Side-chain changes in a nanobody against a YlxR domain-containing protein

The site considered here, on a YlxR domain-containing protein from Thermodesulfobacteriota, mixes acidic and basic side chains with aliphatic and aromatic ones. A binder has to cover the nonpolar surface without leaving the nearby charges cut off from water or a partner. All structures and effects on binding below come from computational prediction, and none is measured.

Target sequence: MRAKSLDKKVSLRTCCSCRLKKPKYELKRFVWQDEKVQEDPDQSLPGRGAYCCNNERCVELLLGKTKKWKRLFRL

Starting nanobody sequence: QLQLVESGGGLVQAGGSMRLSCAASGFIGVYTVGWHRQAPGKQRELVAKILASILIYDDSVKGRFTISRDNTKNTVYLQMNSLKVEDTAVYYCAAKEATLGEVSDYWGQGTQVTVSS

A model of the two together, with the target as the first chain:
């Protein structure tokens, strides 16, 4: 029986490029809208999102692998 | 087959400001888009680039130039403030598609920026 309760106000997400887990607010969210990948800076748009570290390498890996988009965004 | 068209160049006094525009023929949200410049007798050099919300600047323009993007207009901007004579160059817009095992470059025709003292 777990006696300790964790404070879970910080949601974690996995970067789709480097696979590190980070607080949601440290990641950039992308969604599929209007038949293209779009940034979701307020993390408020409906639908399946993909999360990514906000650095050039991780963002390039997401945006450059169009075949991954089908899996990431359920296309 | 992305086409890029620069505009906004011209003559400006040192200390002045100028805004360059790069209009693209299609969606640019998946490209790294940047501004390069080439002064007479020098090699072309990167000035600034934007990928999603990631902004990268050459040290010589940090604090003076701002790159931005409007995805609804497929346009990238370069706001140039506190211009110096050494900023005189032809400015080129370029876009790079990031794909696994493939690199593509698209270039505009360039726009002249001349800074007079």
């Amino acid at each position: 029986m777990r006696a300790k309760s964790l404070d879970k106000k910080v949601s974690l997400r996995t970067c789709c490029s480097c696979r590190l887990k980070k607080p949601k607010y440290e990641l950039k969210r992308f969604v599929w809208q209007d038949e293209k990948v779009q940034e979701d800076p307020d993390q408020s748009l409906p639908g399946r999102g993909a999360y990514c570290c906000n650095n050039e390498r991780c963002v390039e890996l997401l945006l450059g692998k169009t075949k991954k988009w089908k899996r990431l965004f359920r296309l | 087959q992305l086409q890029l068209v620069e505009s906004g160049g011209g003559l400006v006094q040192a200390g002045g400001s100028m805004r360059l525009s790069c209009a693209a023929s299609g969606f640019i949200g998946v490209y790294t888009v940047g501004w390069h410049r080439q002064a007479p007798g020098k090699q072309r050099e990167l000035v600034a680039k934007i990928l999603a919300s990631i902004l990268i600047y050459d040290d010589s323009v940090k604090g003076r130039f701002t790159i931005s993007r409007d995805n609804t207009k497929n346009t990238v901007y370069l706001q140039m403030n506190s211009l110096k004579v050494e900023d005189t160059a032809v400015y080129y817009c370029a876009a790079k598609e990031a794909t696994l095992g493939e690199v593509s470059d698209y270039w505009g025709q360039g726009t002249q920026v001349t800074v007079s003292s």

Numbering is sequential along each chain and follows no antibody scheme. Each step is compared with the working design, the best so far, and its changes are kept only if they improve on it.

The first step is L100I in CDR3 of the binder, where leucine rests against target K65. Predicted binding for this variant is on a par with the starting design. The isoleucine finds no steady partner, while binder A98 gains contact with target L63. The K65 contact seems to be either minor or easily offset.

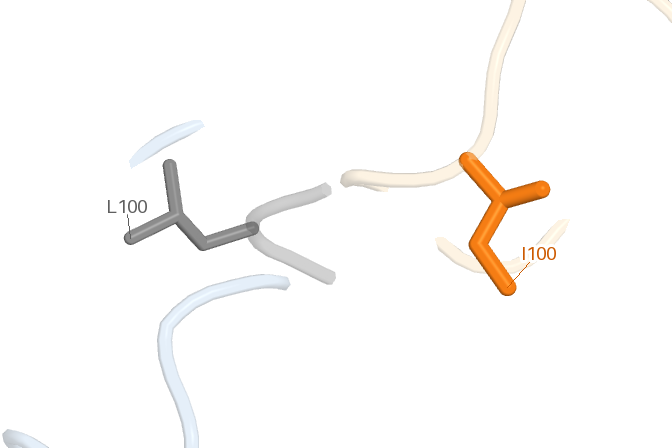
Binder change L100I, with no target residue near enough to draw; in close-ups the old side chain is gray, the new one orange and target residues blue. Only one of the repeated predictions is pictured each time, with dashes for its possible hydrogen bonds; the discussion ignores those that don't recur across predictions.

Step 2 makes I54L in CDR2, where isoleucine lies against target N54, N55 and V59. The binder bearing it is predicted to underperform the working design. It cannot be placed reliably on the target, so its contacts are unknown. The two side chains are isomers, which suggests that shape matters here in this background.

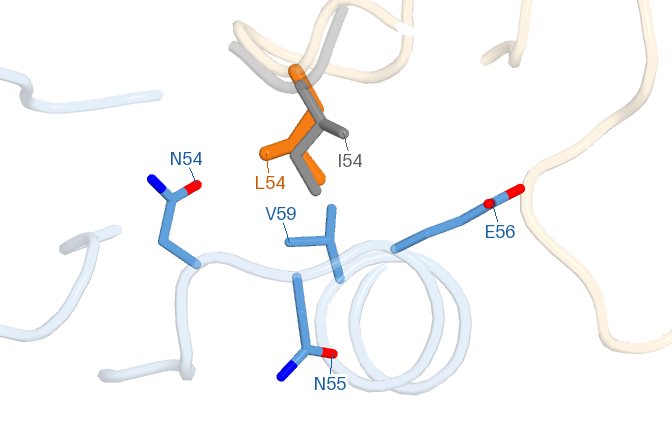
Binder change I54L with target N54, N55, E56 and V59.

Step 3 combines S53N in CDR2 with K96Y and A98Y in CDR3. Beforehand, S53 hydrogen-bonds to target E39 and N54, K96 forms a salt bridge with target E60, and A98 touches E60 and shares a backbone hydrogen bond with target G64. The changes leave the modelled interaction about as strong as before, and are not kept. In a shifted pose, N53 bonds to target E39, Y96 has no steady partner, and Y98 lies against target L63, T66 and W69. Binder K49 gains a salt bridge to target E60 and binder A52 and I54 reach target K28, while binder F27, V30 and L100 lose their contacts. Gains and losses plausibly cancel.

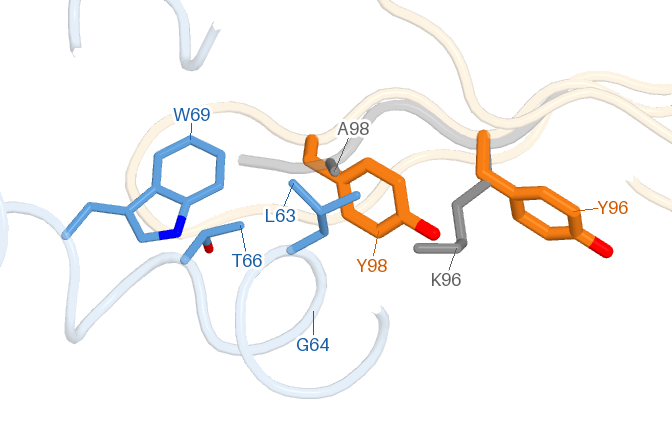
Binder changes A98Y and K96Y with target L63, G64, T66 and W69.

Step 4 introduces L51R in CDR2, where leucine sits against target E56, V59 and E60 on a helix. With this change the predicted interaction is severely undermined, and no dependable pose emerges. Although arginine could pair with the glutamates, this spot probably needs a compact nonpolar group against the valine and the glutamates' carbon stems.

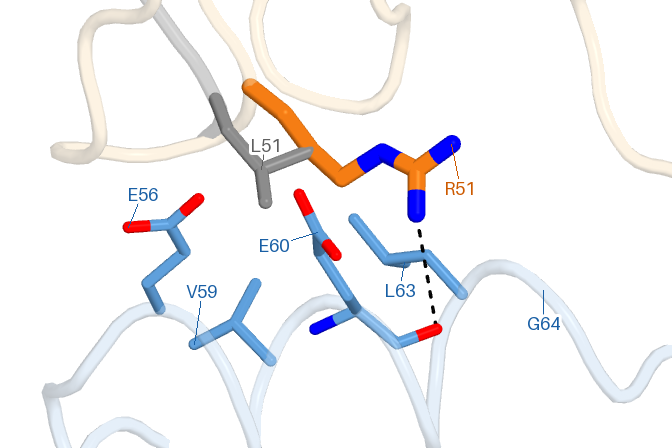
Binder change L51R with target E56, V59, E60, L63 and G64.

Step 5 joins T32E in CDR1 to I54L and L100I. Binder T32 only grazes target E60, I54 meets target N54, N55 and V59, and L100 meets target K65. Predicted binding is sharply up, and this variant becomes the working design. The pose shifts, with L54 keeping the same partners and I100 settling against target W32, K70 and L75. Binder I56 now meets target E56, A98 meets target W69, and T99 makes a backbone hydrogen bond to target T66. Binder F27 and V30 lose their contacts, and S53 its bond to target N54.

The new nonpolar contacts of CDR3 may explain the gain, but no single change can be credited. I54L alone is unfavorable, L100I alone is neutral, and T32E, never tried alone, puts a negative charge near target E60, which would ordinarily be a cost.

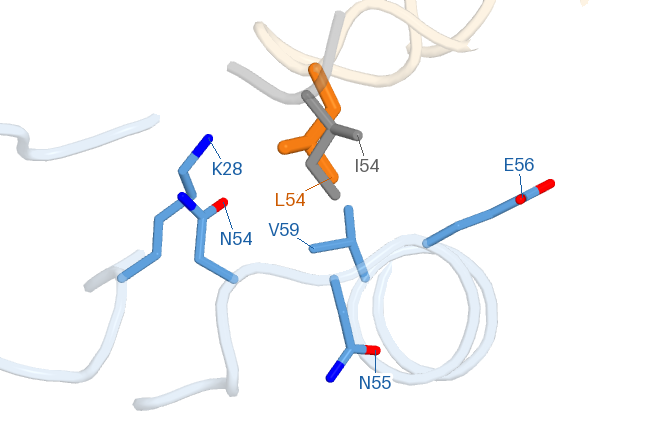
Binder change I54L with target K28, N54, N55, E56 and V59.

Step 6 applies S53G, L54F and G101N. In the working design S53 hydrogen-bonds to target K28 and E39, L54 covers target N54, N55 and V59, and G101 in CDR3 makes a backbone hydrogen bond to target T66. Predicted affinity is greatly diminished. F54 keeps the leucine's partners and adds target K28, but G53 and N101 only brush target E39 and T66, respectively. The lost hydrogen bonds are a likely cause, though the changes are not separated.

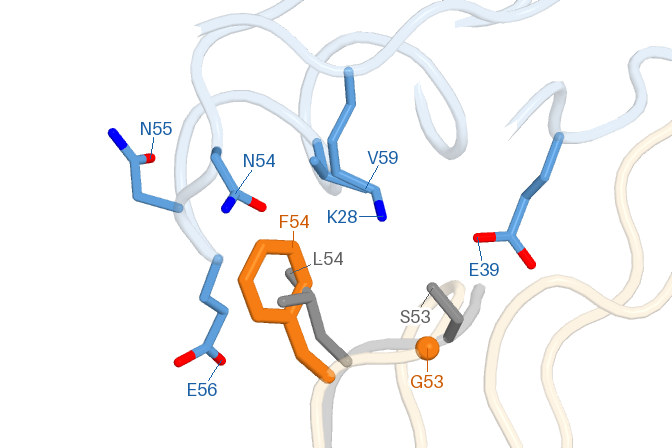
Binder changes L54F and S53G with target K28, E39, N54, N55, E56 and V59.

Step 7 brings together Y31F, L51F and L54S. Y31 in CDR1 touches target L63, while the two leucines share target V59 and cover its neighbors. Computed binding shows a large loss against the working design, with no trustworthy pose. Crowding at binder position 51 and reduced nonpolar cover at 54 are both possible reasons.

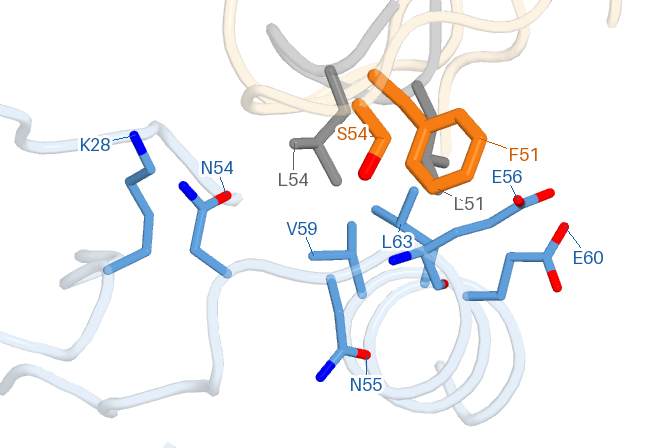
Binder changes L51F and L54S with target K28, N54, N55, E56, V59, E60 and L63.

Step 8 makes L54V alone, at the leucine contacting target N54, N55 and V59. This binder is predicted to fall short of the working design. Valine only skims those residues and target E56, so it is probably too short to fill the space.

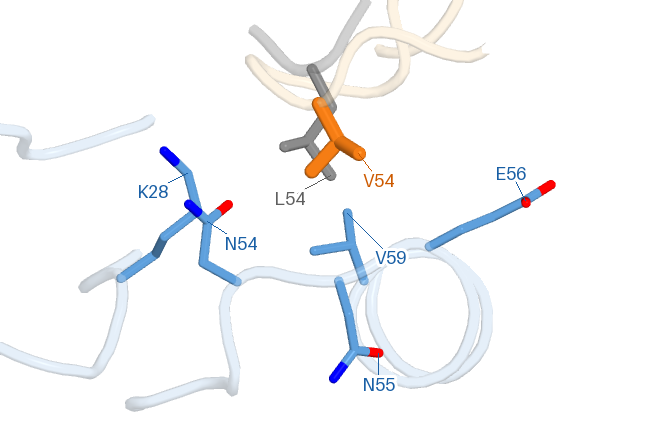
Binder change L54V with target K28, N54, N55, E56 and V59.

Step 9 combines A52H, T99D and I100T. A52 in CDR2 fits against target F30 and E39, T99 has its backbone bond to target T66, and I100 lies on target W32, K70 and L75. Together the changes make the predicted interaction much weaker, and the placement becomes uncertain. Histidine may be too bulky for the alanine's niche, and threonine too polar for the isoleucine's patch, but neither is isolated.

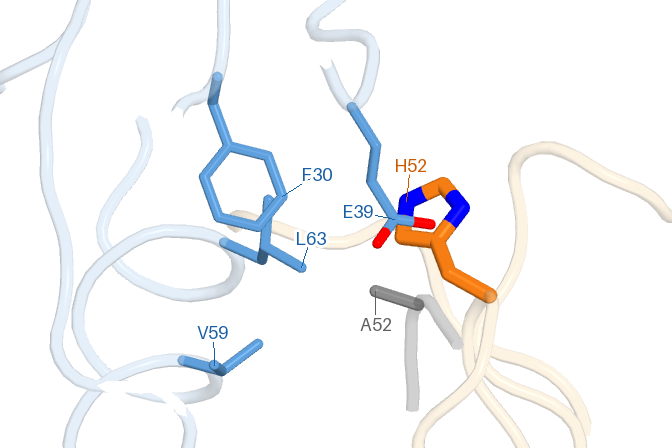
Binder change A52H, laid onto the earlier pose, with target F30, E39, V59 and L63.

Step 10 is K49Y in CDR2, replacing a lysine that forms salt bridges with target E56 and E60. The modelled interaction is badly undermined, and no reliable pose is found. Tyrosine cannot supply a positive charge, which this acidic helix face probably favors.

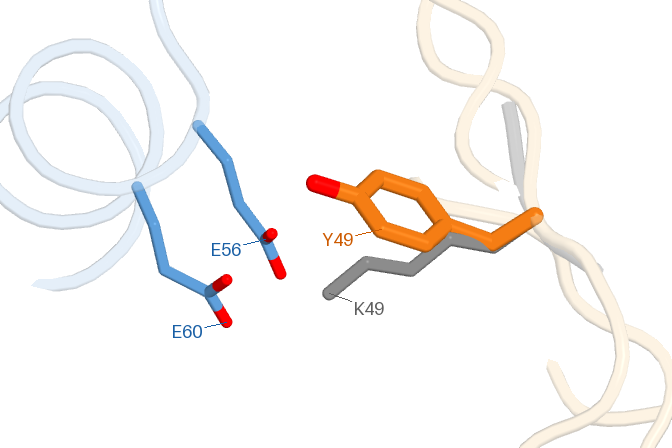
Binder change K49Y, laid onto the earlier pose, with target E56 and E60.

Step 11 alters CDR3 with T99G, I100L and S104K. T99 bonds to target T66, I100 contacts target W32, K70 and L75, and S104 has no steady partner. Predicted binding is far down. G99 and L100 merely graze target G64, and K104 stays unengaged. Binder L51 adds target L63, and L54 trades target V59 for E56. The loop appears to lose its seat, perhaps because glycine makes it more flexible, although the other changes may contribute.

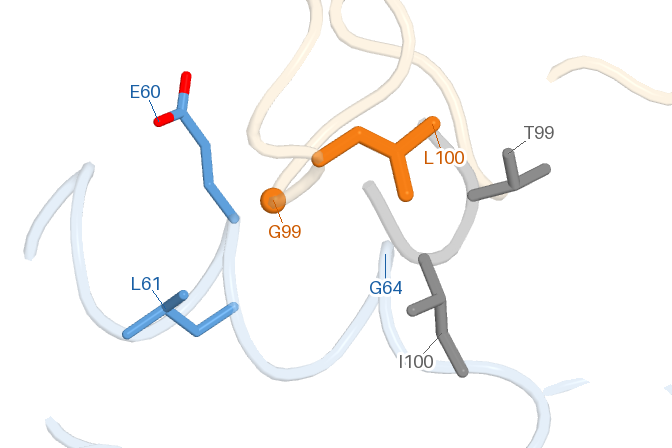
Binder changes I100L and T99G with target E60, L61 and G64.

Step 12 makes Y31F, L54N and G101D. Y31 touches target L63, L54 covers target N54, N55 and V59, and G101 bonds to target T66. Expected affinity is diminished relative to the working design. F31 contacts target L63 and G64, and the new asparagine hydrogen-bonds to target K28 and N54. Binder positions 101 and 102 lose their backbone bonds to target T66, while I100 gains one. The new polar contacts may not repay the lost cover of target V59 and the rearranged backbone bonding.

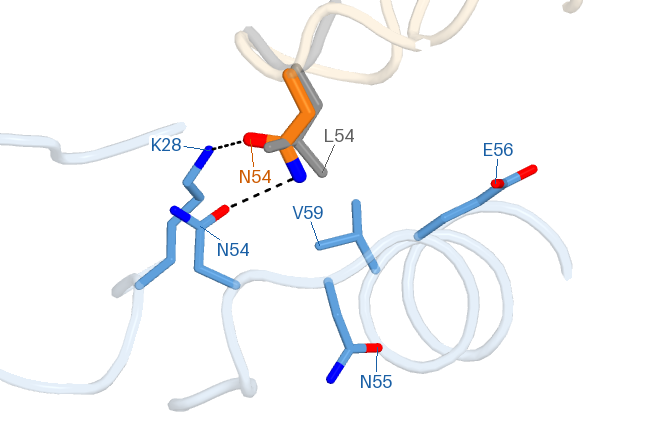
Binder change L54N with target K28, N54, N55, E56 and V59.

Step 13 introduces G29N in CDR1, at a glycine with no steady target contact. The result is a gain in predicted binding, and the change joins the working design. N29 only brushes target E35 and K36, while binder K96 gains a salt bridge with target E60. The slight direct contact does not explain the gain, which may come indirectly from a more restrained loop.

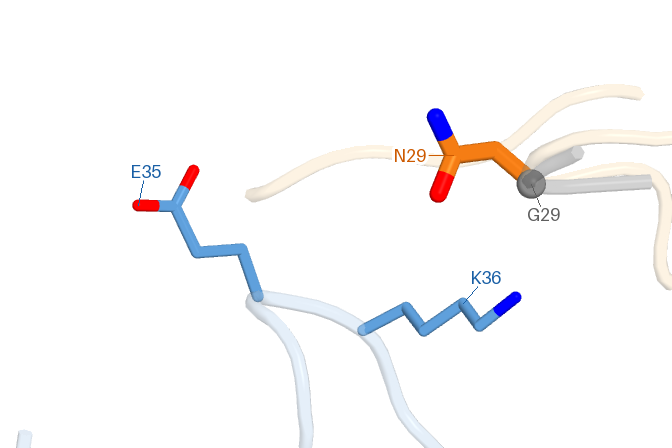
Binder change G29N with target E35 and K36.

Step 14 makes I100L alone, where isoleucine now rests on target W32 and K70. This binder is predicted to perform like the working design, so isoleucine stays. Leucine lies against target W69 and K70, apparently exchanging one tryptophan for another at little cost. This suggests that I100L by itself does not account for the loss in step 11.

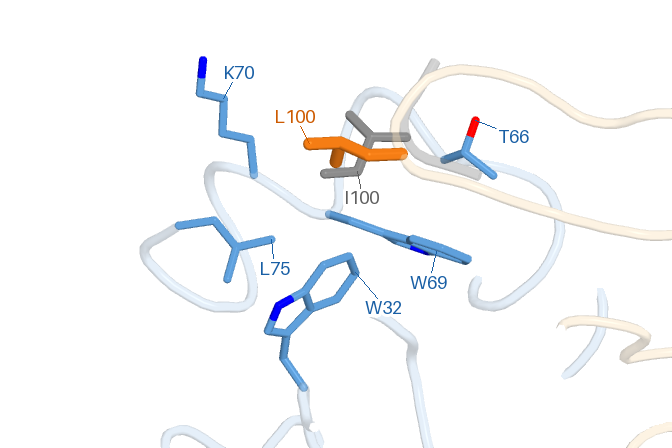
Binder change I100L with target W32, T66, W69, K70 and L75.

Step 15 is S53H, at the serine that hydrogen-bonds to target K28 and E39. The change makes the computed interaction far weaker. The pose shifts and histidine hardly reaches target N54. Binder L54 also loses target N54, and K96 its salt bridge to target E60. The ring probably cannot fit where the small hydroxyl sits.

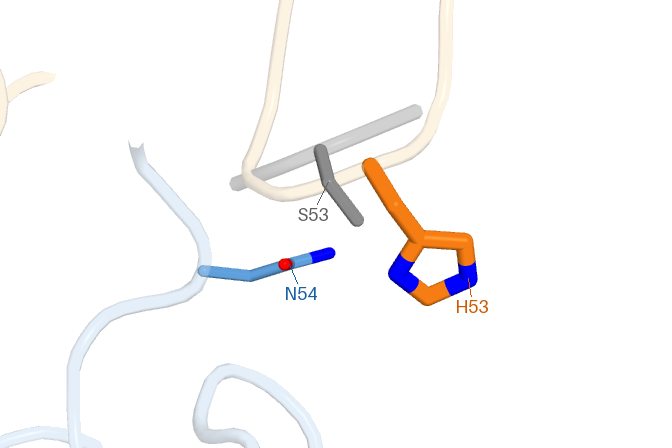
Binder change S53H with target N54.

Step 16 makes I56T in CDR2, where isoleucine leans on target E56. The predicted interaction is strongly undermined. Threonine keeps only a glancing contact, and again binder L54 loses target N54 and K96 loses target E60. The larger nonpolar side chain may cover the glutamate's stem and help hold the binder in position.

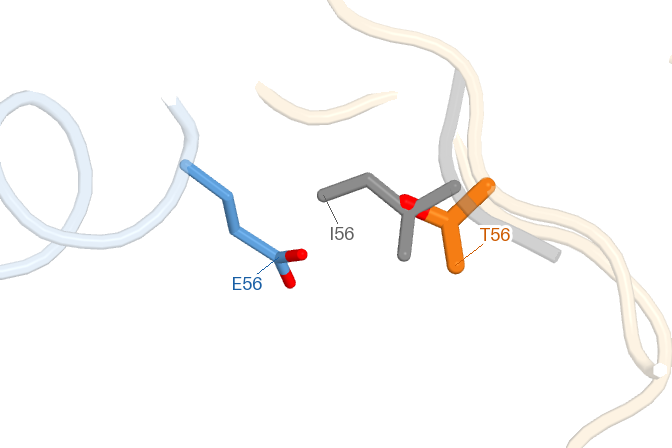
Binder change I56T with target E56.

The best design overall is that of step 13, carrying G29N, T32E, I54L and L100I. Its predicted binding is far better than that of the start, and its interface is modelled with confidence.

Final nanobody sequence: QLQLVESGGGLVQAGGSMRLSCAASGFINVYEVGWHRQAPGKQRELVAKILASLLIYDDSVKGRFTISRDNTKNTVYLQMNSLKVEDTAVYYCAAKEATIGEVSDYWGQGTQVTVSS

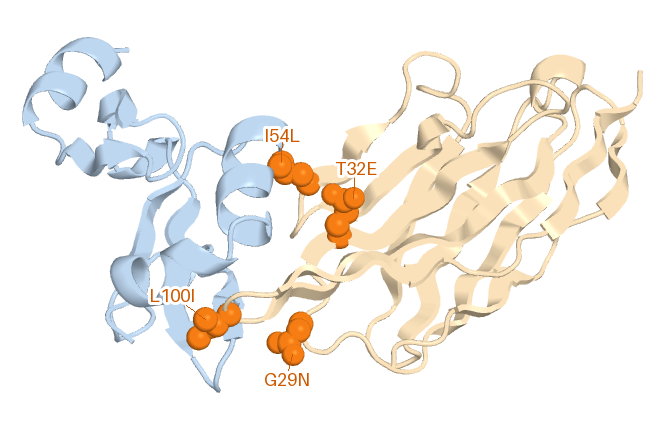
The whole final complex, with the target pale blue, the binder pale orange and side chains that differ from the start as orange spheres.

The predictions favor a binder whose CDR2 meets the target helix at E56, V59 and E60 with aliphatic side chains at positions 51, 54 and 56. Leucine is preferred at 54 in the final background, though not in the starting one. Positive charge belongs alongside, with binder K49 pairing with target E56 and K96 with target E60. Small residues suit positions 52 and 53, with alanine against target E39 and serine bonding to target K28 and E39. In CDR3, the predictions favor isoleucine or leucine at 100 against target K70 and a tryptophan, with backbone bonds from binder positions 99, 101 and 102 to target T66. Binder Y31 and A98 add cover on target L63 and W69, respectively. Asparagine is favored at binder position 29, while the separate value of E32 is unknown.

The predictions disfavor arginine at binder position 51, tyrosine at 49, histidine at 53, valine at 54 and threonine at 56, as well as combinations that pull CDR3 away from target T66. Despite its charges, this site appears to reward close nonpolar fit, with polar partners placed around it.